Tuning an antibody Fv against a Nocardia recombinase-domain protein

The binder covers a mostly helical surface on its target, a resolvase/invertase-type recombinase catalytic domain-containing protein from Nocardia. Two helical stretches present a mix of hydrophobic and charged side chains, with loops and a bit of strand at the edges. Every structure and every verdict on binding here comes from modelling the interface, not from measurement.

The target sequence: MTSVQPLAYGYLRSDLLRDRDPNSVEQRLRTAAATLGYALGTIFYEPLPDSGTLPPAFVELVHECRRTEAHTVLTLHGHLSGMSVCCKVLEAILGGHTGATIQEIEPDE

The starting Fv: VH: QITLKESGPTLVKPTQTLTLTCTFSGFSLDNRAVSVSWIRQPPGKALEWLASIYSDDDKYYNPSLKSRLTVTKDTSKNQVVLTMTNMDPVDTATYYCARAYKDILDYWGQGTLVTVSS VL: DIQMTQSPSSLSTSVGDRVTITCRASQDVKSFFAWYQQKPGKAPKLLIYDASKLQSGVASRFSGSGSGTDFTFTISSLQPEDVATYFCQQDNLVSITFGQGTKLEIK

Folding the sequences together gives this model.
């Protein structure tokens, strides 16, 4: 019987995905999660971030990580940067409320 | 097992700076999910959050008091220190430190009453 | 920025009665919500976290419900030792706000 792998979530900025095939991006995260020993759950897609507020998909990610006790979030390089709330603050909010950490997947291309 | 205790002056004059130390045991600030918060309660009034400090030295302050507050830690001594400048009689309150796990304030110190008067 | 409206401000009722206290947040706080008991001269004690989860060591007569902006705290059958002030607390991921409290007394 295969042991149950712990859950990880994904977080991606929709505006940074350009014309990429969504299935290809999802498969990259799923493969990376499996390599790290996780089952990949929901990928939270951030729409165009609001100025001066917490990104709404990020807020949902925090809530879901806390609810399910997931401790790992996967993203792509740059997807946590360039928003009105800096990436260090976002990482701190996630870590403080859930204990989870964010891992950026290296660019493959 | 988890305990926290506030220490510092119980009487402060207006305009002076208050420094309070929280000494804790039974846990360490070595995990991103663990933090120590300062909360005050004026006599007969609601609790008011002041500041929180995390293991990676991230700090958050009540926006209405941010210019007056500084929180620091000494992880080797299991201590967190709150500094509040320009004290006023309206700042008379019981000051608590509390542990938060995933930002849930689950263990509180007994509190220390700080009176601000001439 | 988030305002909390806690009702009632005080309540007097009988042993064995069901007690209900409500809080409304001015903004959606999801389920980042807690309830505390505070007896005179003592620090607050956490009873309910994440709106509905019972803290370890807390009696099962205490419960919480709600999400978003409207939250309810219930004591199913009031006991003499439950005389205290009860506070709600929200966390919007950037700041913490407490309700003004509900003083609970036995008739």
């Amino acid at each position: 019987m295969t042991s149950v792998q712990p859950l990880a979530y994904g977080y991606l900025r929709s505006d940074l995905l350009r014309d990429r095939d969504p299935n290809s991006v999802e498969q990259r995260l799923r493969t990376a999660a499996a390599t790290l020993g996780y089952a990949l759950g929901t990928i939270f897609y951030e729409p165009l971030p609001d100025s001066g507020t917490l990104p709404p998909a990020f807020v949902e990610l925090v809530h879901e990580c806390r609810r399910t006790e997931a401790h790992t979030v996967l993203t792509l390089h740059g997807h946590l940067s360039g928003m009105s709330v800096c990436c260090k603050v976002l990482e701190a909010i996630l870590g403080g409320h859930t204990g989870a950490t964010i891992q950026e997947i290296e660019p493959d291309e | 097992q988890i305990t926290l205790k506030e220490s510092g002056p119980t009487l402060v004059k207006p305009t002076q700076t208050l420094t309070l130390t929280c000494t804790f045991s039974g846990f360490s600030l070595d995990n991103r999910a663990v933090s120590v918060s300062w909360i005050r309660q004026p006599p007969g009034k609601a609790l008011e959050w002041l500041a929180s400090i995390y293991s990676d030295d991230d700090k958050y302050y009540n926006p209405s008091l941010k210019s007056r507050l500084t929180v620091t830690k000494d992880t080797s001594k299991n201590q967190v220190v709150l500094t509040m400048t320009n004290m006023d009689p309206v700042d008379t309150a019981t000051y608590y430190c509390a542990r938060a796990y995933k930002d849930i304030l689950d263990y509180w110190g007994q509190g220390t009453l700080v009176t601000v008067s001439s | 920025d988030i305002q909390m409206t806690q009702s009632p401000s005080s309540l007097s009722t009988s042993v064995g009665d069901r007690v209900t206290i409500t809080c409304r947040a001015s903004q959606d706080v999801k389920s980042f919500f807690a309830w505390y008991q505070q007896k005179p001269g003592k620090a607050p004690k956490l009873l309910i976290y994440d709106a509905s989860k019972l803290q370890s060591g807390v009696a099962s007569r205490f419960s919480g419900s709600g999400s978003g902006t409207d939250f309810t705290f219930t004591i199913s059958s009031l006991q003499p030792e439950d005389v205290a002030t009860y506070f709600c607390q929200q966390d919007n991921l950037v700041s913490i706000t407490f309700g003004q409290g509900t003083k609970l007394e036995i008739k």

Numbering runs sequentially along each chain, without an antibody scheme. Each mutant is made from and compared with the template, meaning the best design so far.

The first mutant changes heavy-chain alanine 33 to histidine, and predicted affinity is lower. This CDR-H1 alanine sits just within reach of target Gly95, Gly96 and Gly99, where a helix ends. The mutant has no reliable modelled pose, so its contacts are unknown, but a ring may be too large for a spot so near the target's backbone. The starting design remains the template.

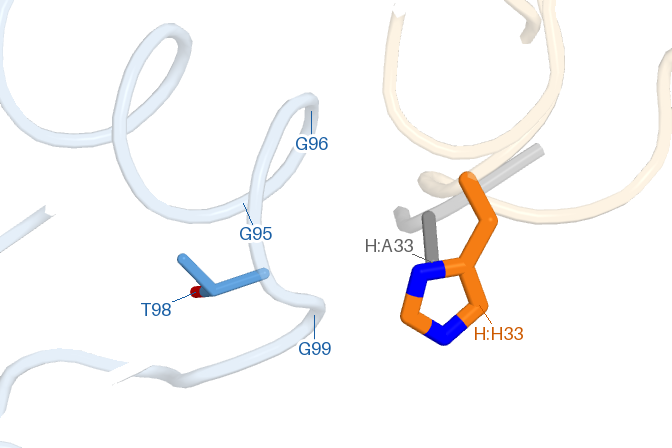
Heavy-chain alanine 33 to histidine near target Gly95, Gly96 and Gly99, with the old side chain gray, the new one orange and target residues blue. Here and below, any dashes link polar atoms that lie close in one sampled model; the text counts only contacts that most of the models share.

Changing heavy-chain aspartate 103 to tyrosine together with light-chain aspartate 50 to glutamine is predicted to diminish binding greatly. In the template, heavy-chain Asp103 in CDR-H3 hydrogen bonds to the side chain and backbone of target His97, while light-chain Asp50 in CDR-L2 forms a salt bridge with target Arg66. The mutant cannot be placed on the target with any certainty. Added bulk and lost charge pairing are both plausible causes, and neither edit is kept.

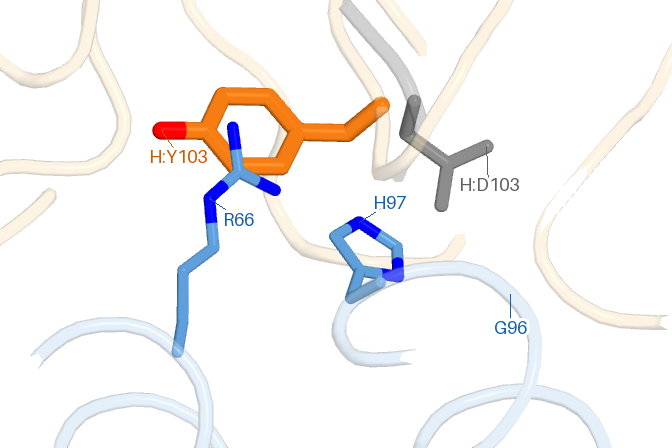
Heavy-chain aspartate 103 to tyrosine, overlaid on the template's pose beside target Arg66, Gly96 and His97.

Next, heavy-chain alanine 33 to tyrosine is paired with light-chain leucine 93 to tyrosine, and predicted affinity is much lower. Light-chain Leu93 in CDR-L3 normally nestles among target Leu54, Val59, Val62, Ile93 and His97, a largely hydrophobic patch spanning both helices. Again no trustworthy pose emerges. Either ring could crowd the interface, but this mutant cannot apportion the blame, and both edits are dropped.

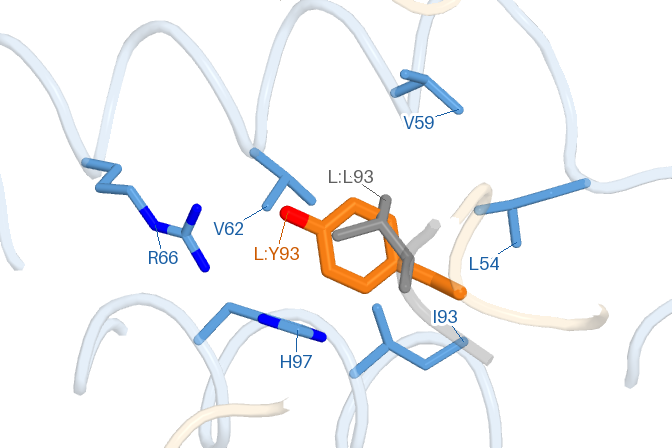
Light-chain leucine 93 to tyrosine among target Leu54, Val59, Val62, Arg66, Ile93 and His97.

Heavy-chain aspartate 103 to glycine is predicted to boost binding by a wide margin. The aspartate's hydrogen bonds to target His97 disappear, and glycine only brushes target Arg66, Gly96 and His97. Elsewhere, light-chain Lys30 settles against target Val59, and light-chain Asp91 stops packing against target His97. A likely explanation is that fitting a carboxylate here, and stripping away its water, costs more than its hydrogen bonds repay. Glycine may also let the loop relax against the helix end. This mutant becomes the template.

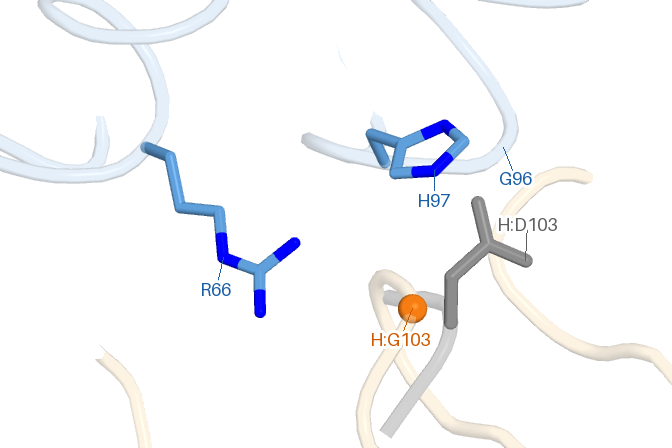
Heavy-chain aspartate 103 to glycine beside target Arg66, Gly96 and His97.

With heavy-chain isoleucine 104 to leucine, predicted affinity is essentially unchanged. The CDR-H3 isoleucine rests against target Arg66, whereas leucine only grazes it, and light-chain Lys30 loses its contact with target Val59. Neither contact seems to contribute much. The template keeps isoleucine.

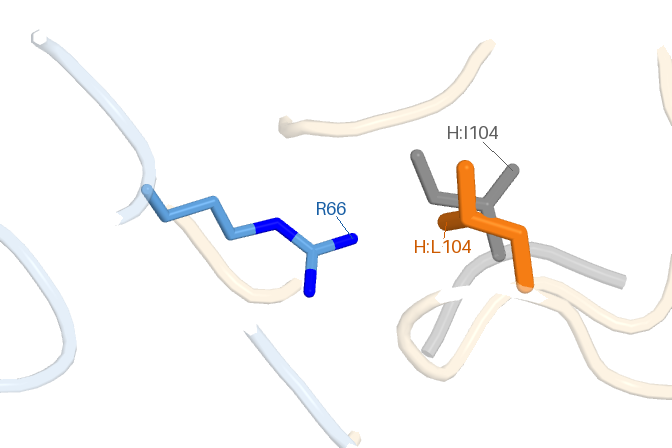
Heavy-chain isoleucine 104 to leucine next to target Arg66.

Light-chain leucine 93 to tyrosine, now on its own, is predicted to be harmful. Tyrosine retains most of the hydrophobic patch and adds a hydrogen bond to target His63, but it gives up target Val59. Its light-chain neighbours gain contacts with target His63 and His97, while the salt bridge from light-chain Lys30 to target Glu60 breaks and heavy-chain Asp58 leaves target Ala92. The larger ring appears to shift how the Fv sits, at a cost the new contacts do not cover. Leucine stays.

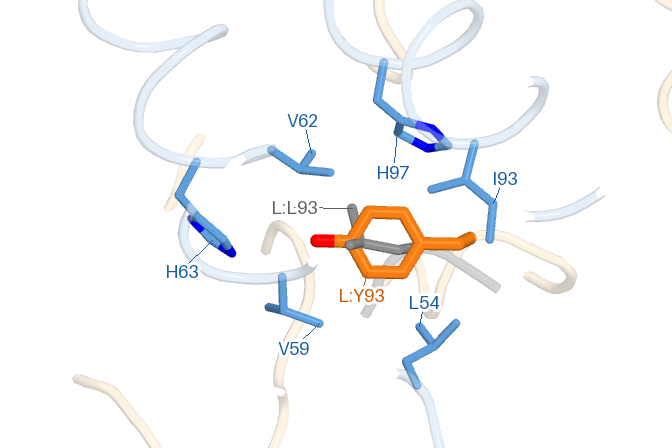
Light-chain leucine 93 to tyrosine with target Leu54, Val59, Val62, His63, Ile93 and His97.

Combining heavy-chain tyrosine 60 to leucine with light-chain serine 31 to threonine gives higher predicted affinity. The CDR-H2 tyrosine skims target Val89, Ala92 and Ile93, and leucine skims only Val89. In CDR-L1, threonine turns a faint contact with target His63 into a hydrogen bond. The heavy chain also adjusts: its Arg32 gains a backbone-to-backbone hydrogen bond with target Gly96, its Tyr54 meets target Ala92 and its Asp58 meets target Lys88, although its Ile104 comes off target Arg66. A smaller residue at heavy-chain position 60 may let nearby loops seat better, but this mutant alone cannot separate the edits. Both enter the template.

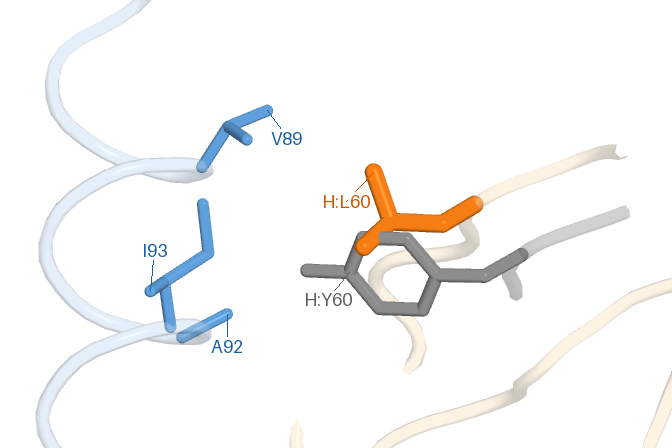
Heavy-chain tyrosine 60 to leucine near target Val89, Ala92 and Ile93.

Heavy-chain aspartate 58 to valine is predicted to be helpful. The CDR-H2 aspartate lies against target Lys88 and Ala92 without forming a salt bridge. Valine keeps those contacts and adds target Val89, while heavy-chain Tyr54 reaches target His97 and heavy-chain Asp56 reaches target Ala92. Despite the lysine's charge, this part of the helix seems to offer mainly hydrocarbon, which would suit a compact nonpolar side chain. Valine is carried forward.

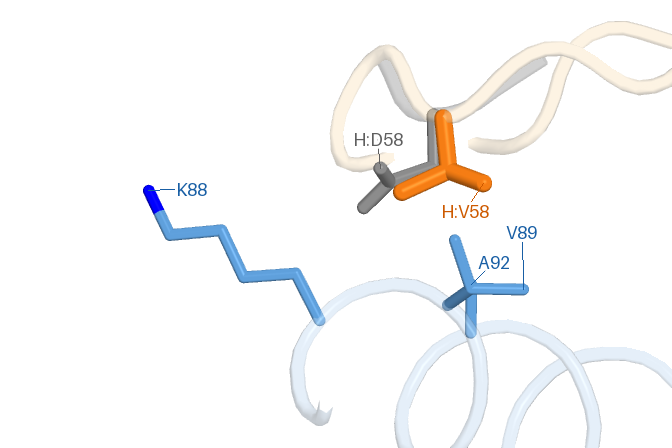
Heavy-chain aspartate 58 to valine beside target Lys88, Val89 and Ala92.

For heavy-chain tyrosine 101 to arginine, predicted affinity is lower. The CDR-H3 tyrosine has no consistent contact with the target. Arginine comes just within reach of target Gly96, and heavy-chain Arg32 loses its packing against target Gly99. The added charge might disturb the neighbouring loops, though the contacts explain little here. Tyrosine stays in the template.

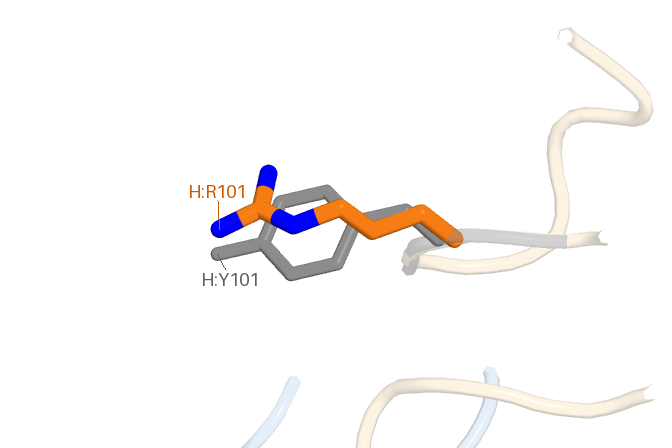
Heavy-chain tyrosine 101 to arginine, with no target residue near enough to be drawn.

Heavy-chain glycine 103 to serine is predicted to be harmless, with no real gain. By this stage glycine makes a backbone-to-backbone hydrogen bond with target Gly96. Serine preserves it, hydrogen bonds to target Arg66 and leans on target His97. Heavy-chain Lys102 also gains contact with target His97 but loses its backbone bond to target Gly96, and the recently gained contacts of heavy-chain Tyr54 and Asp56 lapse. The trade looks even, suggesting that the position accepts small, uncharged residues. Glycine is retained.

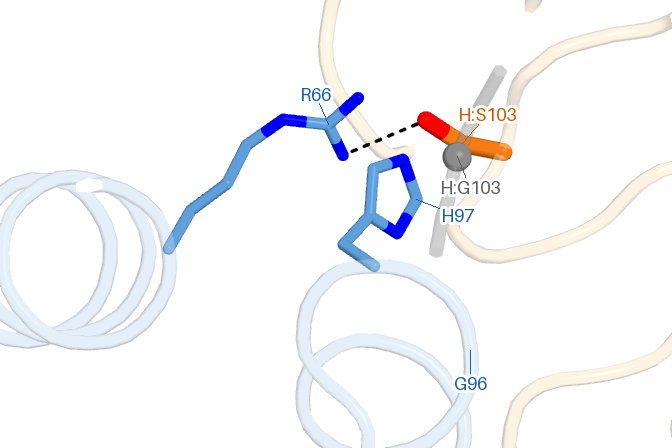
Heavy-chain glycine 103 to serine with target Arg66, Gly96 and His97.

Reverting light-chain threonine 31 to serine leaves predicted affinity about where it is. The hydrogen bond to target His63 fades to a light touch, and heavy-chain Tyr54 slips off target His97. Since that hydrogen bond looks dispensable, the earlier paired gain probably owes more to heavy-chain Leu60, although the template has changed since then. Threonine remains.

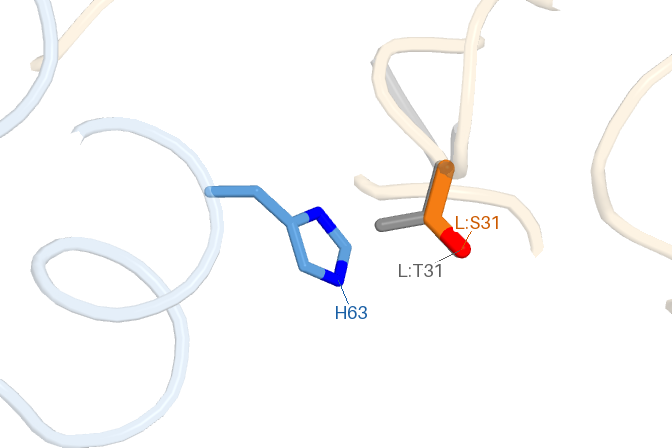
Light-chain threonine 31 to serine next to target His63.

Heavy-chain tyrosine 101 to histidine is predicted to be neutral for binding. Where tyrosine makes no lasting contact, histidine grazes target Gly96, as arginine does. That touch is therefore unlikely to explain the arginine result, leaving charge or side-chain shape as better guesses. The template is unchanged.

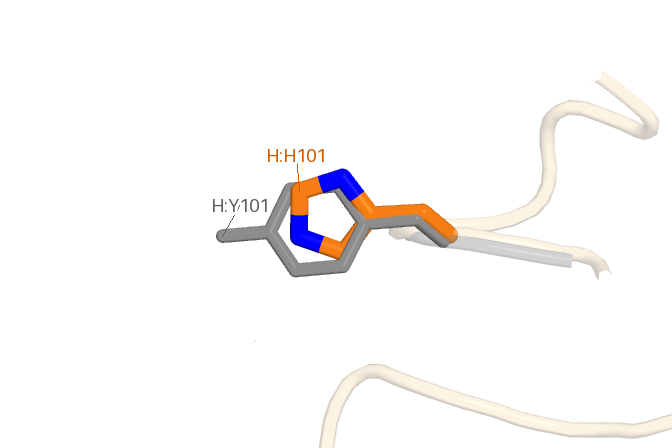
Heavy-chain tyrosine 101 to histidine, with no target residue within drawing range.

Trimming light-chain phenylalanine 32 to alanine makes little difference to predicted affinity. The CDR-L1 ring lies across target Val62, His63 and Arg66, whereas alanine hardly reaches His63. Light-chain Thr31 also loses its hydrogen bond to target His63, and heavy-chain Tyr54 its contact with target His97. The contacts do not explain why these losses are tolerated, a reminder that a well-packed residue need not be essential. Phenylalanine stays.

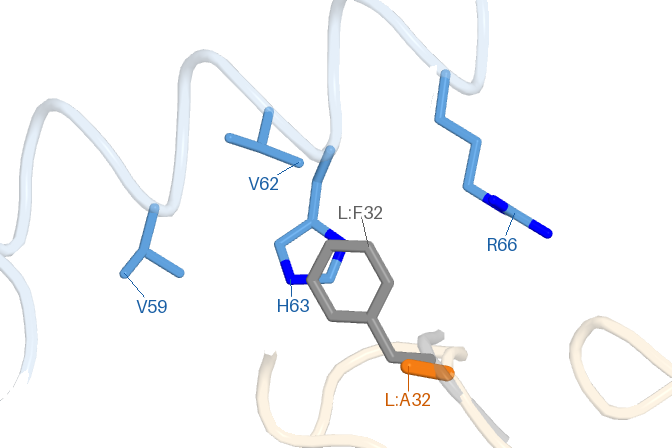
Light-chain phenylalanine 32 to alanine beside target Val59, Val62, His63 and Arg66.

Heavy-chain arginine 32 to leucine is predicted to neither boost nor diminish binding. This CDR-H1 arginine lies along target Gly95, Gly99 and Thr101 and hydrogen bonds to the backbone of Gly99. Leucine loses that bond and the Thr101 contact but keeps the glycine packing and the backbone-to-backbone bond with target Gly96. Those shared features, which need no charge, may be the useful ones. The template keeps arginine.

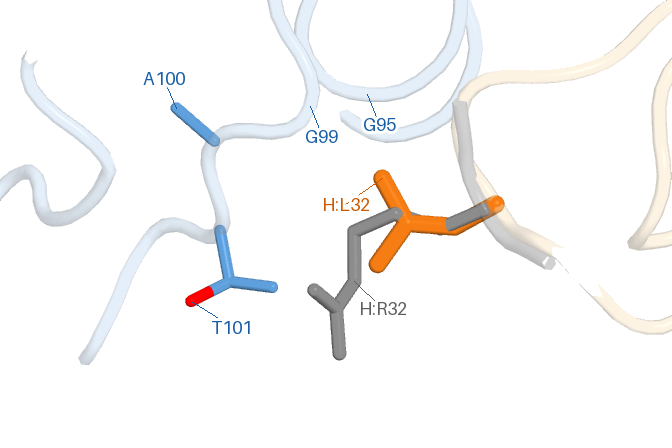
Heavy-chain arginine 32 to leucine near target Gly95, Gly99, Ala100 and Thr101.

When heavy-chain aspartate 56 to serine is combined with light-chain valine 94 to glutamine, predicted affinity holds steady. In CDR-H2, serine retains only a trace of the aspartate's contact with target Ala92. In CDR-L3, glutamine rests on target Leu54 as valine does and adds a hydrogen bond to its backbone. The edits may each be neutral or may cancel out, and neither is adopted.

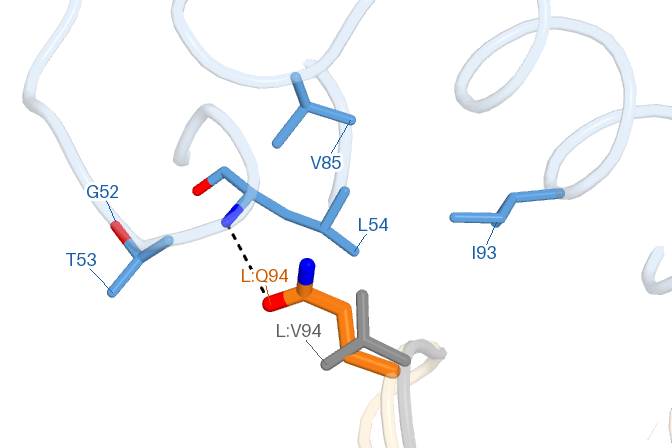
Light-chain valine 94 to glutamine with target Gly52, Thr53, Leu54, Val85 and Ile93.

Light-chain leucine 93 to threonine is predicted to diminish binding. Threonine still meets target Val62 and His97 but falls short of target Leu54, Val59 and Ile93. Heavy-chain Tyr54 and Leu60 pick up target Ile93, while light-chain Thr31 loses its bond to target His63 and light-chain Phe32 leaves target Val62. With threonine apparently too short and polar, and tyrosine too bulky, the patch seems to prefer a medium-sized aliphatic side chain. Leucine is kept.

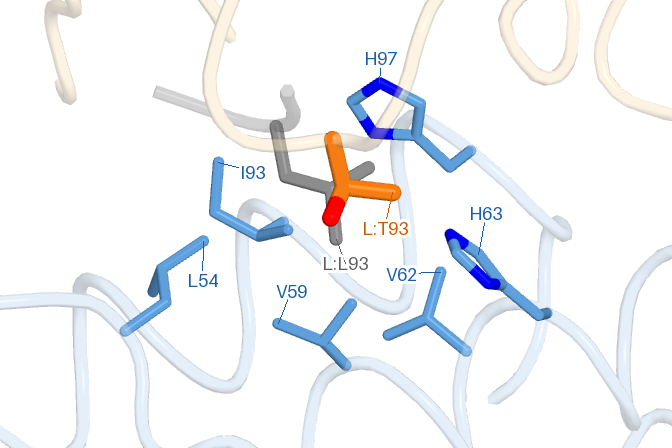
Light-chain leucine 93 to threonine among target Leu54, Val59, Val62, His63, Ile93 and His97.

Light-chain aspartate 91 to threonine gives about the same predicted affinity. The CDR-L3 aspartate hydrogen bonds to target His97, which threonine merely brushes. As at heavy-chain position 103, the cost of taking a carboxylate out of water may offset its bonding to this histidine. The edit is not carried forward.

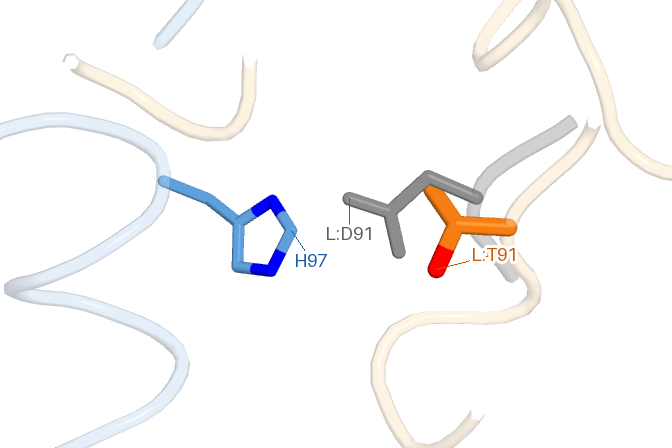
Light-chain aspartate 91 to threonine next to target His97.

The best design overall carries heavy-chain aspartate 58 to valine, tyrosine 60 to leucine and aspartate 103 to glycine, plus light-chain serine 31 to threonine. Its predicted affinity is much higher than that of the starting Fv, and its interface is modelled with confidence.

Its sequence: VH: QITLKESGPTLVKPTQTLTLTCTFSGFSLDNRAVSVSWIRQPPGKALEWLASIYSDDVKLYNPSLKSRLTVTKDTSKNQVVLTMTNMDPVDTATYYCARAYKGILDYWGQGTLVTVSS VL: DIQMTQSPSSLSTSVGDRVTITCRASQDVKTFFAWYQQKPGKAPKLLIYDASKLQSGVASRFSGSGSGTDFTFTISSLQPEDVATYFCQQDNLVSITFGQGTKLEIK

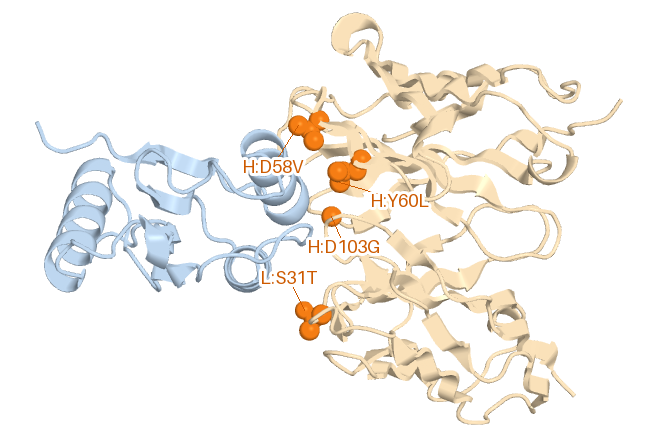
The whole final complex, with the target pale blue, the binder pale orange and the side chains that differ from the start as orange spheres.

For this target, the predictions favor a close, uncrowded fit around the helix end at Gly96 and His97. Heavy-chain Arg32, Lys102 and Gly103 all hydrogen bond to target Gly96 through their backbones, and heavy-chain position 103 does best small and uncharged, as glycine or serine. They also favor moderately sized aliphatic side chains against the helices: leucine at light-chain 93 for the patch around target Leu54, Val59, Val62 and Ile93, valine at heavy-chain 58 for target Lys88, Val89 and Ala92, and probably leucine at heavy-chain 60. The salt bridges from light-chain Lys30 to target Glu60 and from light-chain Asp50 to target Arg66 are reasonable to preserve, though neither is tested alone.

The predictions disfavor aspartate at heavy-chain 58 or 103, arginine at heavy-chain 101, tyrosine or threonine at light-chain 93, and a ring in place of heavy-chain Ala33. Light-chain 31, 32 and 91 and heavy-chain 32 and 104 tolerate the replacements tried. Overall, suitable size and nonpolar fit appear to do more for predicted binding than extra side-chain hydrogen bonds.